# Refining an antibody Fv against a STAS domain protein

The target is a STAS domain-containing protein from Alicyclobacillaceae.

Target sequence: MSLSVQVTQASPQSAVVKVEGEVDIFTVDHLLAAIEKCNAKTIVLNCEGLVFIDSTGIGLLLRKMVELKEQGINVTFDSVPEPIDAILDEMGIYEILDELNGR

Starting Fv, with each chain numbered sequentially: VH: QVQLRESGPGLVKPSQTLSLTCTVSGDSTNPYFYFWNWIRQRPGRGLEWIGYIFGQGLTYYNPSLRSRIAISLETAKNQLSLRLSSVSAADTAIYYCARDDLDVDIPGLGLYSDFWGQGTLVTVSS VL: DIQMTQSPSSLSASVGDRVTITCRASHNVYQFVNWYQQKPGKAPKLLIYATSNLESGVPSRFSGSGSRTDFTLTISSLQPEDFAAYYCQQRTLKSATFGQGTRLEIK

Backbone model:
């Protein structure tokens, strides 16, 4: 399935990655590459257009977030649609992100 | 190959604190990529999850044991630790450490324990 | 607090039998259920993760199914090495709860 990713540099230290479509094993590398190319210490994934993410997509994205934290870069979710938000919350993803971001 | 090994005293007196160490060896080096678990098995009983640690301090504990548990990770030594306070005979068990991976080759989050220590028996007795 | 209720607690069967073990969660756990095998004196071994995914090296006679609150482990043709204890586990980043186990014994 398709994934659209658009990067906006919001300030010298922050970027927004707009995610639209589906994140799975076939598309997640496109998202990871966009995140890697951000020149920022704070990256916000705007998930308003996210329709689907499977456990493979979640796992690979989390792994990338951990790797970037070691480099001093914080990645967070924003505007997560309710069905996906419920899964991420139940999985404990938000608690992991809080740990990665020093909360 | 990653290997985990539990160590600690085999005998602990009631009301004392049980302290166990899990040493990680092999090719794994970065604790941030792993969830480090303690699991136990009381005699004649099934598996009971104790808790895990992720990163530098994110811990989740089994609610039934929560007030007595402390799990910590010393990354420089690749050592996972469990402290269980105020023990009684009910805490006699085989204690296992286990590691969960986030591996790209596995469908899903890698939220399962595929590397286990051999287990160490701890007896709580006078 | 998620509870996992596993049944039966013990089962006697013969080589070649089809065996089914069930696990019921107290809350919706989506697809996040694993199955482990444990032989006497040994650490548990992963069989199935995320409901239906077979771990590498696990024989194809093992299969898993289910969703939300009801999950099943099936052994299609029981072999002598399959006599062991079996545990389901719900697993999220917030908790990891085992069922109480099923002992599968030779008849």
């Amino acid at each position: 399935m398709s994934l659209s990713v658009q990067v906006t540099q919001a300030s010298p230290q922050s970027a927004v990655v707009k995610v639209e479509g589906e994140v799975d094993i076939f598309t997640v590398d496109h998202l990871l590459a966009a995140i890697e190319k951000c020149n920022a210490k704070t990256i916000v994934l705007n998930c308003e257009g996210l329709v689907f993410i499977d456990s493979t997509g979640i796992g690979l994205l989390l792994r990338k977030m951990v790797e970037l934290k070691e480099q001093g870069i914080n990645v967070t979710f924003d505007s997560v649609p309710e069905p996906i938000d419920a899964i991420l919350d139940e999985m404990g993803i938000y608690e992991i992100l809080d740990e990665l971001n020093g909360r | 190959q990653v290997q985990l090994r539990e160590s600690g005293p085999g005998l602990v007196k009631p009301s004392q604190t049980l302290s166990l160490t899990c040493t990680v060896s092999g090719d794994s080096t970065n604790p941030y990529f792993y969830f480090w678990n303690w699991i136990r098995q009381r005699p004649g009983r099934g598996l009971e999850w104790i808790g895990y640690i992720f990163g530098q301090g994110l811990t989740y504990y089994n609610p039934s044991l929560r007030s007595r548990i402390a799990i910590s990770l010393e990354t420089a030594k690749n050592q996972l630790s469990l402290r269980l306070s105020s023990v009684s005979a009910a805490d006699t068990a085989i204690y296992y450490c286990a590691r969960d991976d986030l591996d790209v080759d596995i469908p899903g989050l890698g939220l399962y324990s595929d590397f286990w220590g051999q287990g160490t028996l701890v007896t709580v007795s006078s | 607090d998620i509870q996992m209720t596993q049944s039966p607690s013990s089962l006697s069967a013969s080589v070649g039998d089809r065996v089914t073990i069930t696990c019921r969660a107290s809350h919706n756990v989506y697809q996040f259920v694993n199955w482990y095998q444990q032989k006497p004196g040994k650490a548990p071994k992963l069989l199935i993760y995320a409901t239906s995914n077979l771990e590498s090296g696990v024989p194809s006679r093992f299969s898993g199914s289910g969703s939300r609150t009801d999950f099943t482990l099936t052994i299609s043709s029981l072999q002598p090495e399959d006599f062991a204890a079996y545990y389901c586990q719900q697993r999220t980043l917030k908790s990891a709860t085992f069922g109480q186990g099923t002992r599968l014994e030779i008849k």

Every structure and binding outcome here is predicted by computation, and none has been measured.

## CDR-H3, CDR-H1 and the VL loops

Round 1 changes VH Leu102 to Val and VH Leu111 to Val. As a result, predicted affinity holds about steady, and neither substitution is kept.

In the starting design, VH Leu102 of CDR-H3 rests against the target's Leu62 and hydrogen-bonds through the backbone to its Arg63, while VH Leu111 makes no lasting contact. Valine is also nonpolar but has a shorter reach. The variant cannot be placed reliably on the target, so the tie says little about either position.

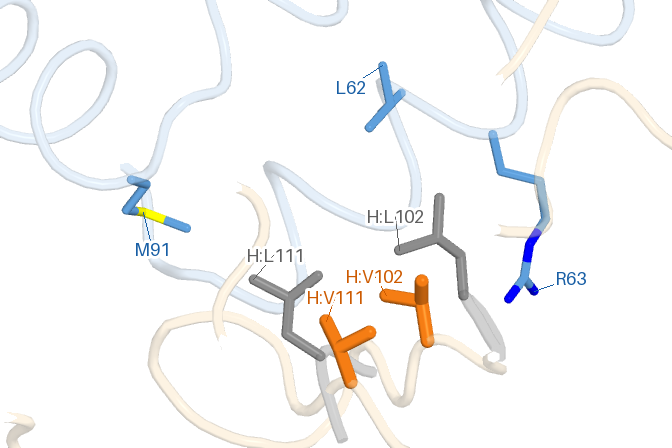
VH Leu102 to Val and VH Leu111 to Val are shown with Leu62, Arg63 and Met91, with old side chains in gray, new ones in orange and target residues in blue. Each close-up shows one of several predicted models, with close polar atoms joined by dashes; a bond that most other predictions lack is treated as absent in the text.

In round 2, the VL Leu93 to Trp variant has a weaker predicted hold on the target and is dropped.

This CDR-L3 leucine lies against the target's Met91, Gly92, Ile93 and Ile96, and its backbone pairs with that of Met91. Tryptophan suits a nonpolar surface chemically, but its rigid double ring may be too large here. That remains an inference, because the modelled pose is uncertain.

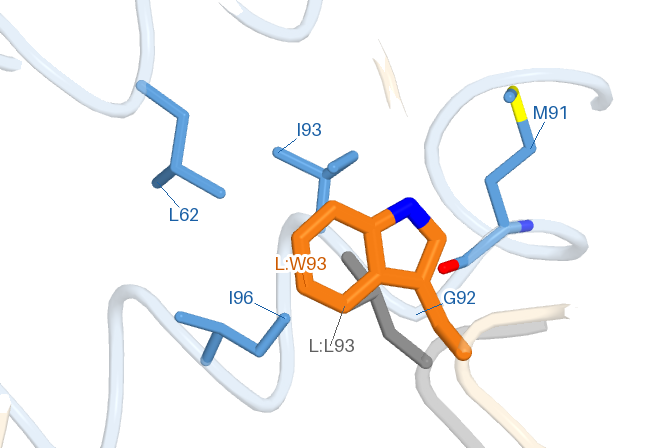
VL Leu93 to Trp is shown with the target's Met91, Gly92, Ile93 and Ile96.

Round 3 pairs VH Phe33 to Tyr with VL Phe32 to Ser. Relative to the starting design, they make the predicted interaction stronger, and both are carried forward.

In CDR-H1, VH Phe33 packs against the target's Val66 and Glu70, whereas the tyrosine lies against Lys69, Glu70 and Leu100. A ring with a polar tip plausibly suits this mix of charged and nonpolar neighbors. In CDR-L1, the serine gives up the phenylalanine's contact with the target's Met91, which VL Lys94 now touches. VH Leu102 also gains packing against the target's Arg63. Either substitution could account for the gain.

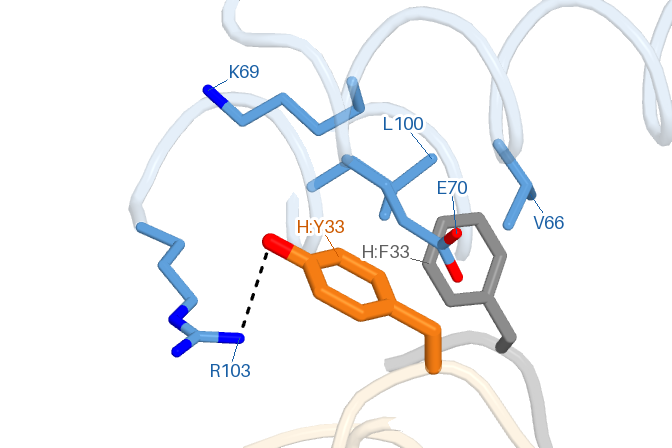
VH Phe33 to Tyr is shown with the target's Val66, Lys69, Glu70 and Leu100, with the old binder laid onto the new pose.

In round 4, if VH Leu102 to Ile and VH Pro107 to Tyr are made, binding is predicted to be comparable. The round 3 design stays.

Isoleucine keeps the backbone hydrogen bond to the target's Arg63 but loses the leucine's packing against Leu62 and Arg63. Like the proline, VH Tyr107 only grazes the target's Thr56. VH Val104 also comes away from Arg63, and VH Tyr32 loses a hydrogen bond to the target's Glu99. The contacts do not explain why these losses cost so little.

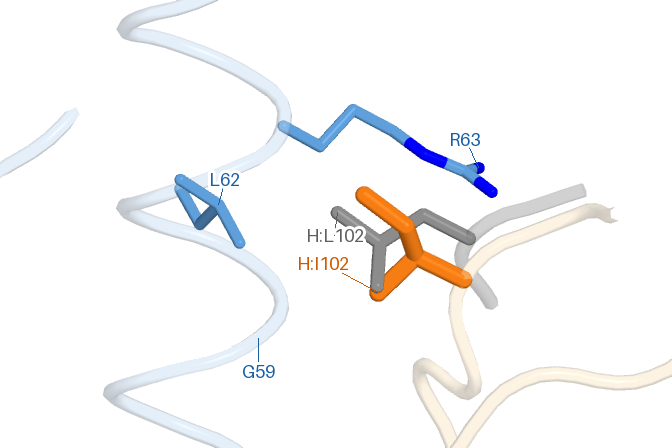
VH Leu102 to Ile is shown with the target's Gly59, Leu62 and Arg63.

Round 5 makes VH Asp105 to Ser and VH Leu109 to Arg. Modeling suggests that the binder loses a great deal of affinity, and both are discarded.

VH Asp105 has no consistent contact beforehand, while VH Leu109 sits on the target's Met91. No dependable pose emerges for the variant. Placing a charge against a nonpolar methionine is a likely cost, although the serine could also unsettle CDR-H3.

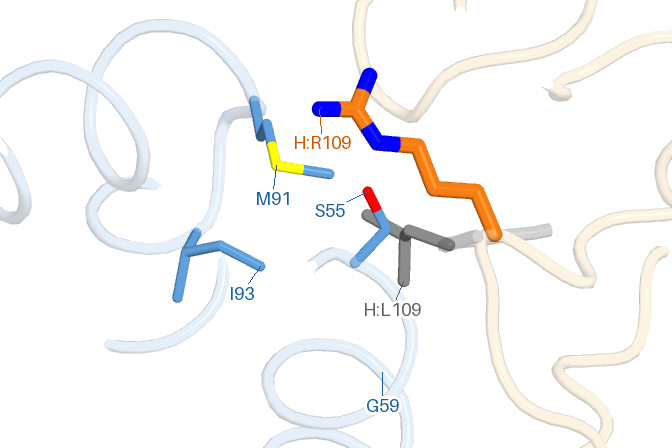
VH Leu109 to Arg is shown with the target's Ser55, Gly59, Met91 and Ile93, with the variant laid onto the earlier design's pose.

## The target surface from Asp89 to Glu99

Round 6 changes VH Phe35 to Arg and VH Gly57 to Asn. As a result, predicted affinity falls steeply, and the pair is set aside.

VH Phe35 in CDR-H1 covers the target's Ile96, and VH Gly57 in CDR-H2 just brushes its Glu99. The variant's position on the target is unclear. Arginine would be a poor partner for isoleucine, and asparagine may fit the loop less well than glycine, but the two effects cannot be separated.

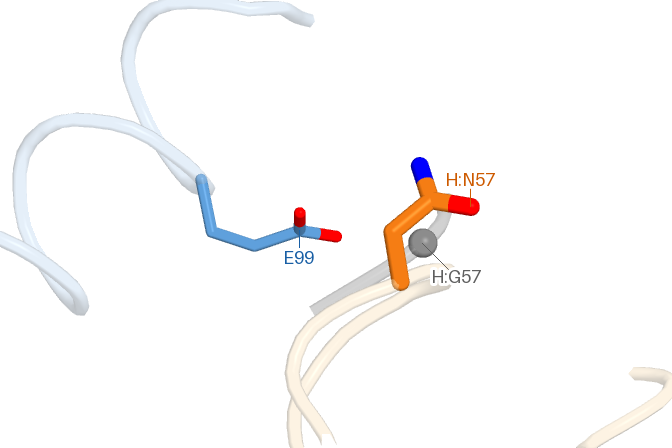
VH Gly57 to Asn is shown with the target's Glu99.

In round 7, the VL Lys94 to Arg variant is predicted to hold the target more weakly, so the lysine stays.

Both side chains hydrogen-bond to the backbone of the target's Asp89 and pack against Met91 and Gly92. Arginine adds salt bridges to Asp89 and Glu95, which looks attractive locally. Elsewhere, however, VH Tyr33 leaves the target's Leu100 and VH Leu102 stops packing on Arg63, while VH Tyr32 trades its bond to Glu99 for contact with Leu100. Exposed salt bridges often contribute little, and these may not repay the rearrangement.

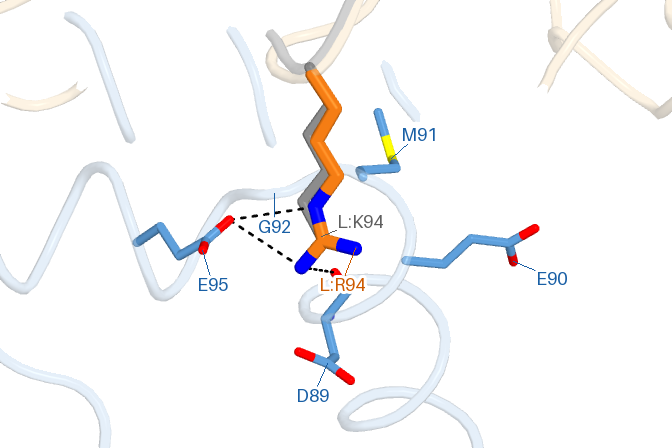
VL Lys94 to Arg is shown with the target's Asp89, Met91, Gly92 and Glu95.

Round 8 combines VH Tyr60 to His with VH Pro107 to Thr. Relative to the best design so far, they strengthen the predicted interaction, and both are kept.

In CDR-H2, histidine preserves the tyrosine's hydrogen bond to the target's Glu95 without packing against it, suggesting that a donor matters more here than a large ring. The threonine only skims the target's Ser55 and Thr56, though removing proline may free the CDR-H3 backbone. VL Lys94 gains a hydrogen bond to the backbone of the target's Glu90, and VH Leu102 loses packing on Arg63. No single change clearly explains the improvement.

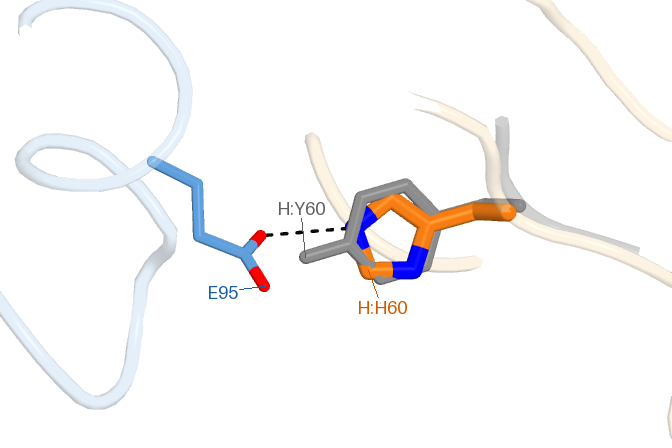
VH Tyr60 to His is shown with the target's Glu95.

In round 9, if VH Gly57 to Ser is made, binding is expected to be better. The serine joins the best design so far.

In the round 8 design, the glycine makes a backbone hydrogen bond to the target's Glu99. Serine retains it and adds a bond from its hydroxyl, although VH Ile106 loses contact with the target's Ile25. This substitution stands alone, so it earns the credit, probably by offering a compact donor to the glutamate. The larger asparagine of round 6 may not fit, or may have been masked by the accompanying arginine.

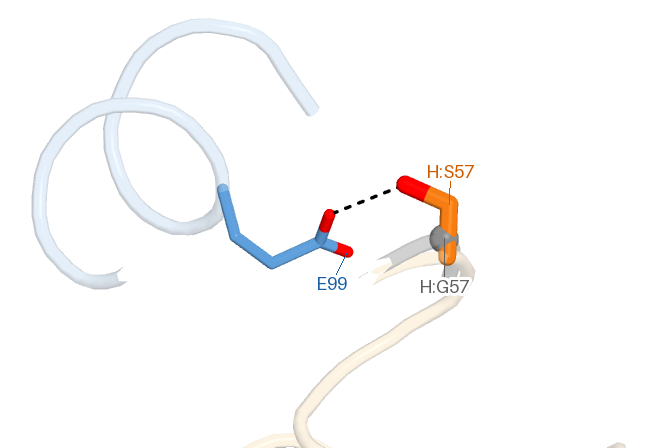
VH Gly57 to Ser is shown with the target's Glu99.

## Around the target's Met91, Ile96 and Val66

Round 10 makes VH Tyr33 to Asp and VH Leu109 to Trp. Modeling suggests that the binder loses affinity, and neither is retained.

The tyrosine spans the target's Val66, Lys69, Glu70 and Leu100, whereas the short, acidic aspartate makes no steady contact. VH Leu109 touches the target's Ser55, Gly59 and Met91, but tryptophan keeps only Met91, so more bulk yields less coverage. VL Leu93 gains the target's Gly92, and VH Leu102 loses Leu62. Both substitutions remove packing, and either could explain the decline.

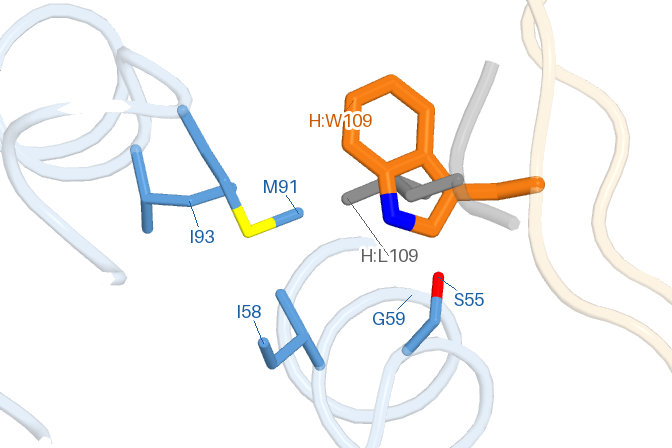
VH Leu109 to Trp is shown with the target's Ser55, Gly59 and Met91.

Round 11 changes VL Leu93 to Ile and VL Lys94 to Leu. As a result, computed affinity decreases, and the round 9 design stands.

Isoleucine keeps the contact with the target's Ile96 and adds Gly92. VL Leu94 packs on the target's Met91 and Gly92 but cannot replace the lysine's hydrogen bond to the Glu90 backbone. CDR-H1 contacts shift too: VH Tyr32 takes over the target's Lys69 and Leu100 from VH Tyr33, and VH Asn30 bonds to Glu70. The missing lysine bond may contribute, though round 7 suggests that a donor alone is not enough.

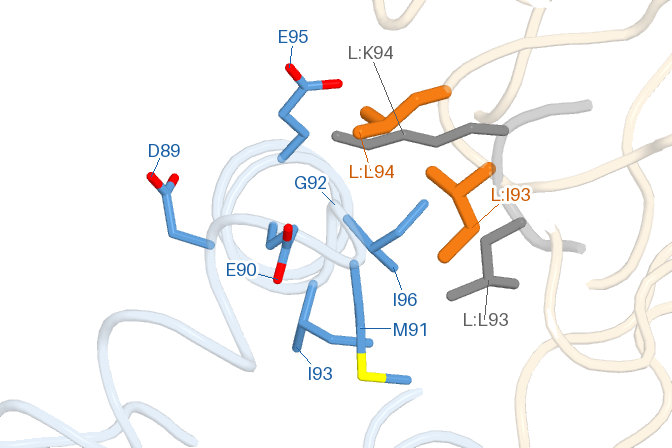
VL Leu93 to Ile and VL Lys94 to Leu are shown with the target's Glu90, Met91, Gly92 and Ile96.

In round 12, the variant with VH Tyr32 to Arg and VH Phe54 to Ile has a far weaker predicted hold, and it is abandoned.

Beforehand, VH Tyr32 hydrogen-bonds to the backbone of the target's Glu99, and VH Phe54 in CDR-H2 lies across Ile96, Glu99 and Leu100. Removing both rings plausibly strips a broad, flat surface from this helix. With no trustworthy pose for the variant, the loss cannot be traced to either one.

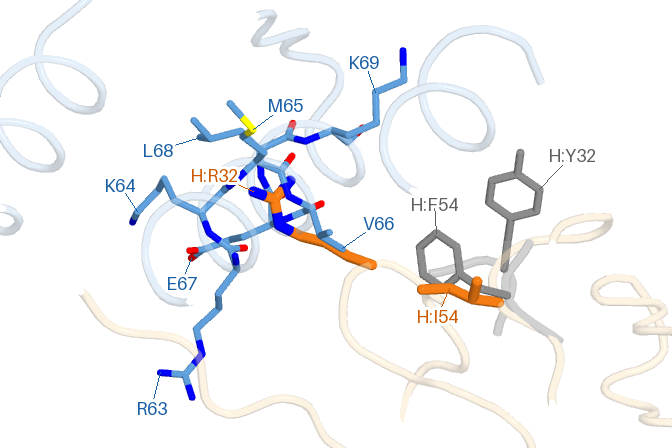
VH Tyr32 to Arg and VH Phe54 to Ile are shown with the target's Arg63 through Lys69, with the variant laid onto the earlier design's pose.

Round 13 pairs VH Leu102 to Asn with VH Thr107 to Leu. Relative to the best design so far, they weaken the predicted interaction and are not kept.

Asparagine loses the leucine's packing against the target's Leu62 and Arg63 and makes no stable contact in its place. VH Leu107 stays at the margin, near the target's Ser55, and VH Tyr33 comes off Lys69 and Leu100. Since valine and isoleucine appear tolerated in rounds 1 and 4, polarity at VH position 102 may matter more than exact shape, though the substitution is not isolated.

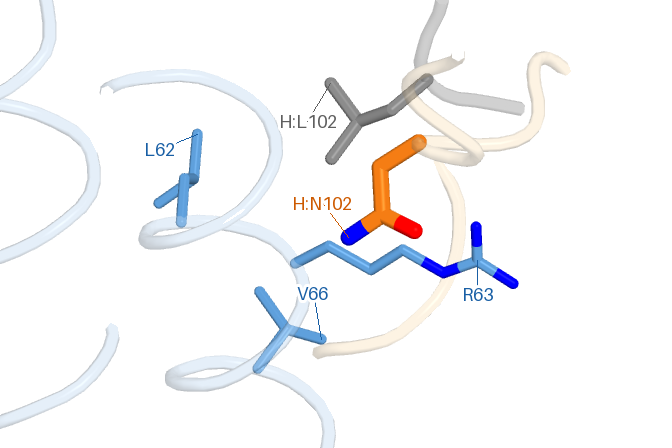
VH Leu102 to Asn is shown with the target's Leu62, Arg63 and Val66.

## CDR-H2 and its neighboring VH loops

In round 14, if VH Gln56 to Gly and VH Thr107 to Asp are made, predicted binding is much the same. The best design so far is unchanged.

VH Gln56 bonds to the target's Glu99 through the backbone, and glycine does so too, which probably makes the side chain dispensable. The aspartate gives up only the threonine's glancing contact with the target's Ser55 and Thr56.

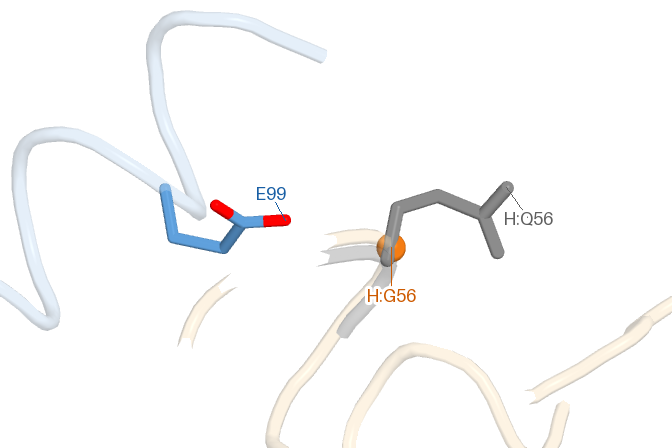
VH Gln56 to Gly is shown with the target's Glu99.

Round 15 makes VH Pro31 to Ser and VH Phe54 to Tyr. Modeling suggests that the binder gains affinity, and both are carried forward.

The serine lightly touches the target's Glu70, where proline has no regular contact. Unlike the isoleucine of round 12, tyrosine preserves a ring, which stays on the target's Ile96 and Glu99 but leaves Leu100. VH Tyr32 picks up Leu100, while VH Tyr33 loses it and Lys69, and VH Leu102 loses Leu62. These contacts offer no clear reason for the gain.

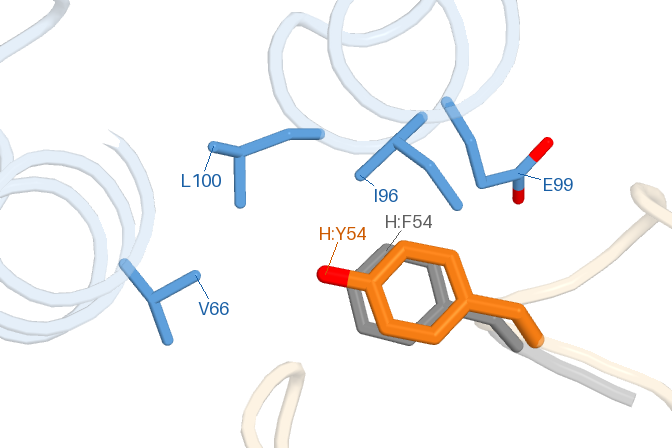
VH Phe54 to Tyr is shown with the target's Ile96, Glu99 and Leu100.

Round 16 changes VH His60 to Glu and VH Leu102 to Val. As a result, predicted affinity drops, and the round 15 design remains.

Histidine's hydrogen bond to the target's Glu95 gives way to two negative charges close together. Valine keeps the backbone bond to the target's Arg63, but CDR-H3 loosens: VH Val104 leaves Arg63, VH Ile106 loses its backbone bond to Thr56, and VH Leu109 leaves Met91. Repulsion is the likelier cause, given the valine's apparent neutrality in round 1, although that pose is uncertain.

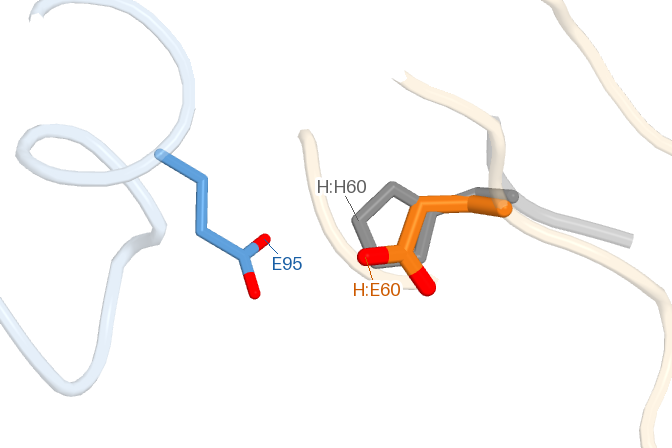
VH His60 to Glu is shown with the target's Glu95.

In round 17, the variant with VH Ile106 to Glu and VH Leu109 to Phe has a stronger predicted hold, and both substitutions are kept.

The glutamate preserves the isoleucine's backbone hydrogen bond to the target's Thr56. Phenylalanine covers the target's Ile58, Gly59 and Met91 as leucine does, though it lets go of Ile93. Nearby, VH Leu102 regains packing on Arg63, and VH Val104 reaches Thr56. A single ring may seat the loop well where arginine is too polar and tryptophan too large, but the glutamate could share the credit.

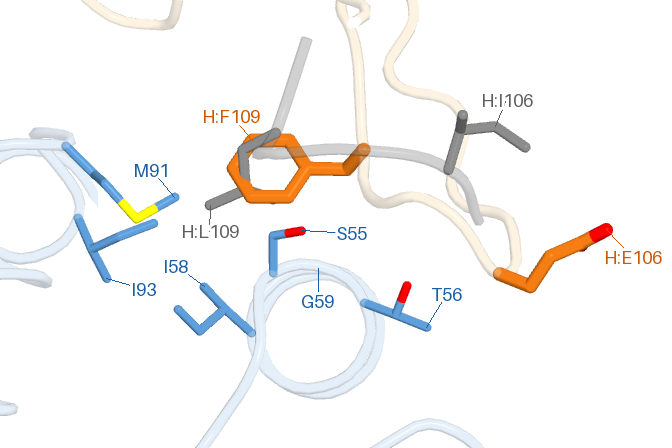
VH Leu109 to Phe and VH Ile106 to Glu are shown with the target's Thr56, Ile58, Gly59 and Met91.

## The interface as a whole

The round 17 design is the best overall, predicted to bind far better than the start, with a confidently modelled interface. Its VH carries Pro31 to Ser, Phe33 to Tyr, Phe54 to Tyr, Gly57 to Ser, Tyr60 to His, Ile106 to Glu, Pro107 to Thr and Leu109 to Phe. Its VL carries Phe32 to Ser.

Final sequence: VH: QVQLRESGPGLVKPSQTLSLTCTVSGDSTNSYYYFWNWIRQRPGRGLEWIGYIYGQSLTHYNPSLRSRIAISLETAKNQLSLRLSSVSAADTAIYYCARDDLDVDETGFGLYSDFWGQGTLVTVSS VL: DIQMTQSPSSLSASVGDRVTITCRASHNVYQSVNWYQQKPGKAPKLLIYATSNLESGVPSRFSGSGSRTDFTLTISSLQPEDFAAYYCQQRTLKSATFGQGTRLEIK

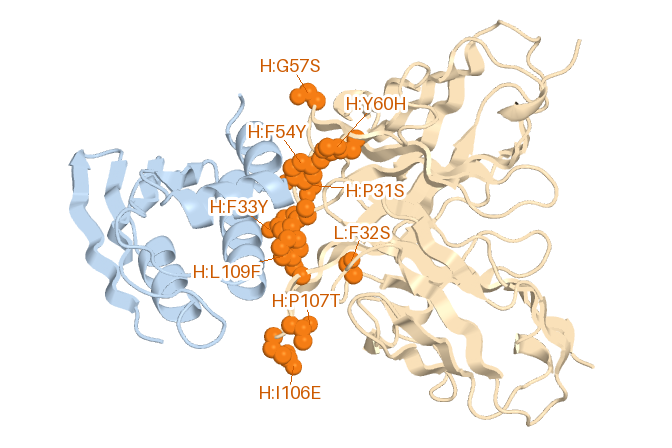
The whole final complex is shown with the target in pale blue, the binder in pale orange and side chains that differ from the start as orange spheres.

The predictions favor nonpolar side chains of moderate size over the target's hydrophobic surface. VH Phe109 covers Ile58, Gly59 and Met91, VL Leu93 meets Ile93 and Ile96, and VH Leu102 and VH Val104 lie along Arg63. Aromatic rings are favored at VH positions 32, 33, 35 and 54, spanning the target's Val66, Lys69, Glu70, Ile96 and Leu100.

At the acidic edge, the predictions favor hydrogen-bond donors: VH Ser57 for the target's Glu99, VH His60 for Glu95, and VL Lys94 for the backbone of Asp89 and Glu90. Backbone bonds also tie CDR-H2 to Glu99 and CDR-H3 to Thr56, and the side chains at VH positions 56 and 107 appear fairly free to vary.

The predictions disfavor tryptophan at VL position 93 and arginine at VL position 94, despite the arginine's extra salt bridges. On the less certain evidence of paired substitutions, they also disfavor tryptophan at VH position 109, charged or polar side chains on the nonpolar contacts, removal of the VH aromatic rings, and an acid facing the target's Glu95.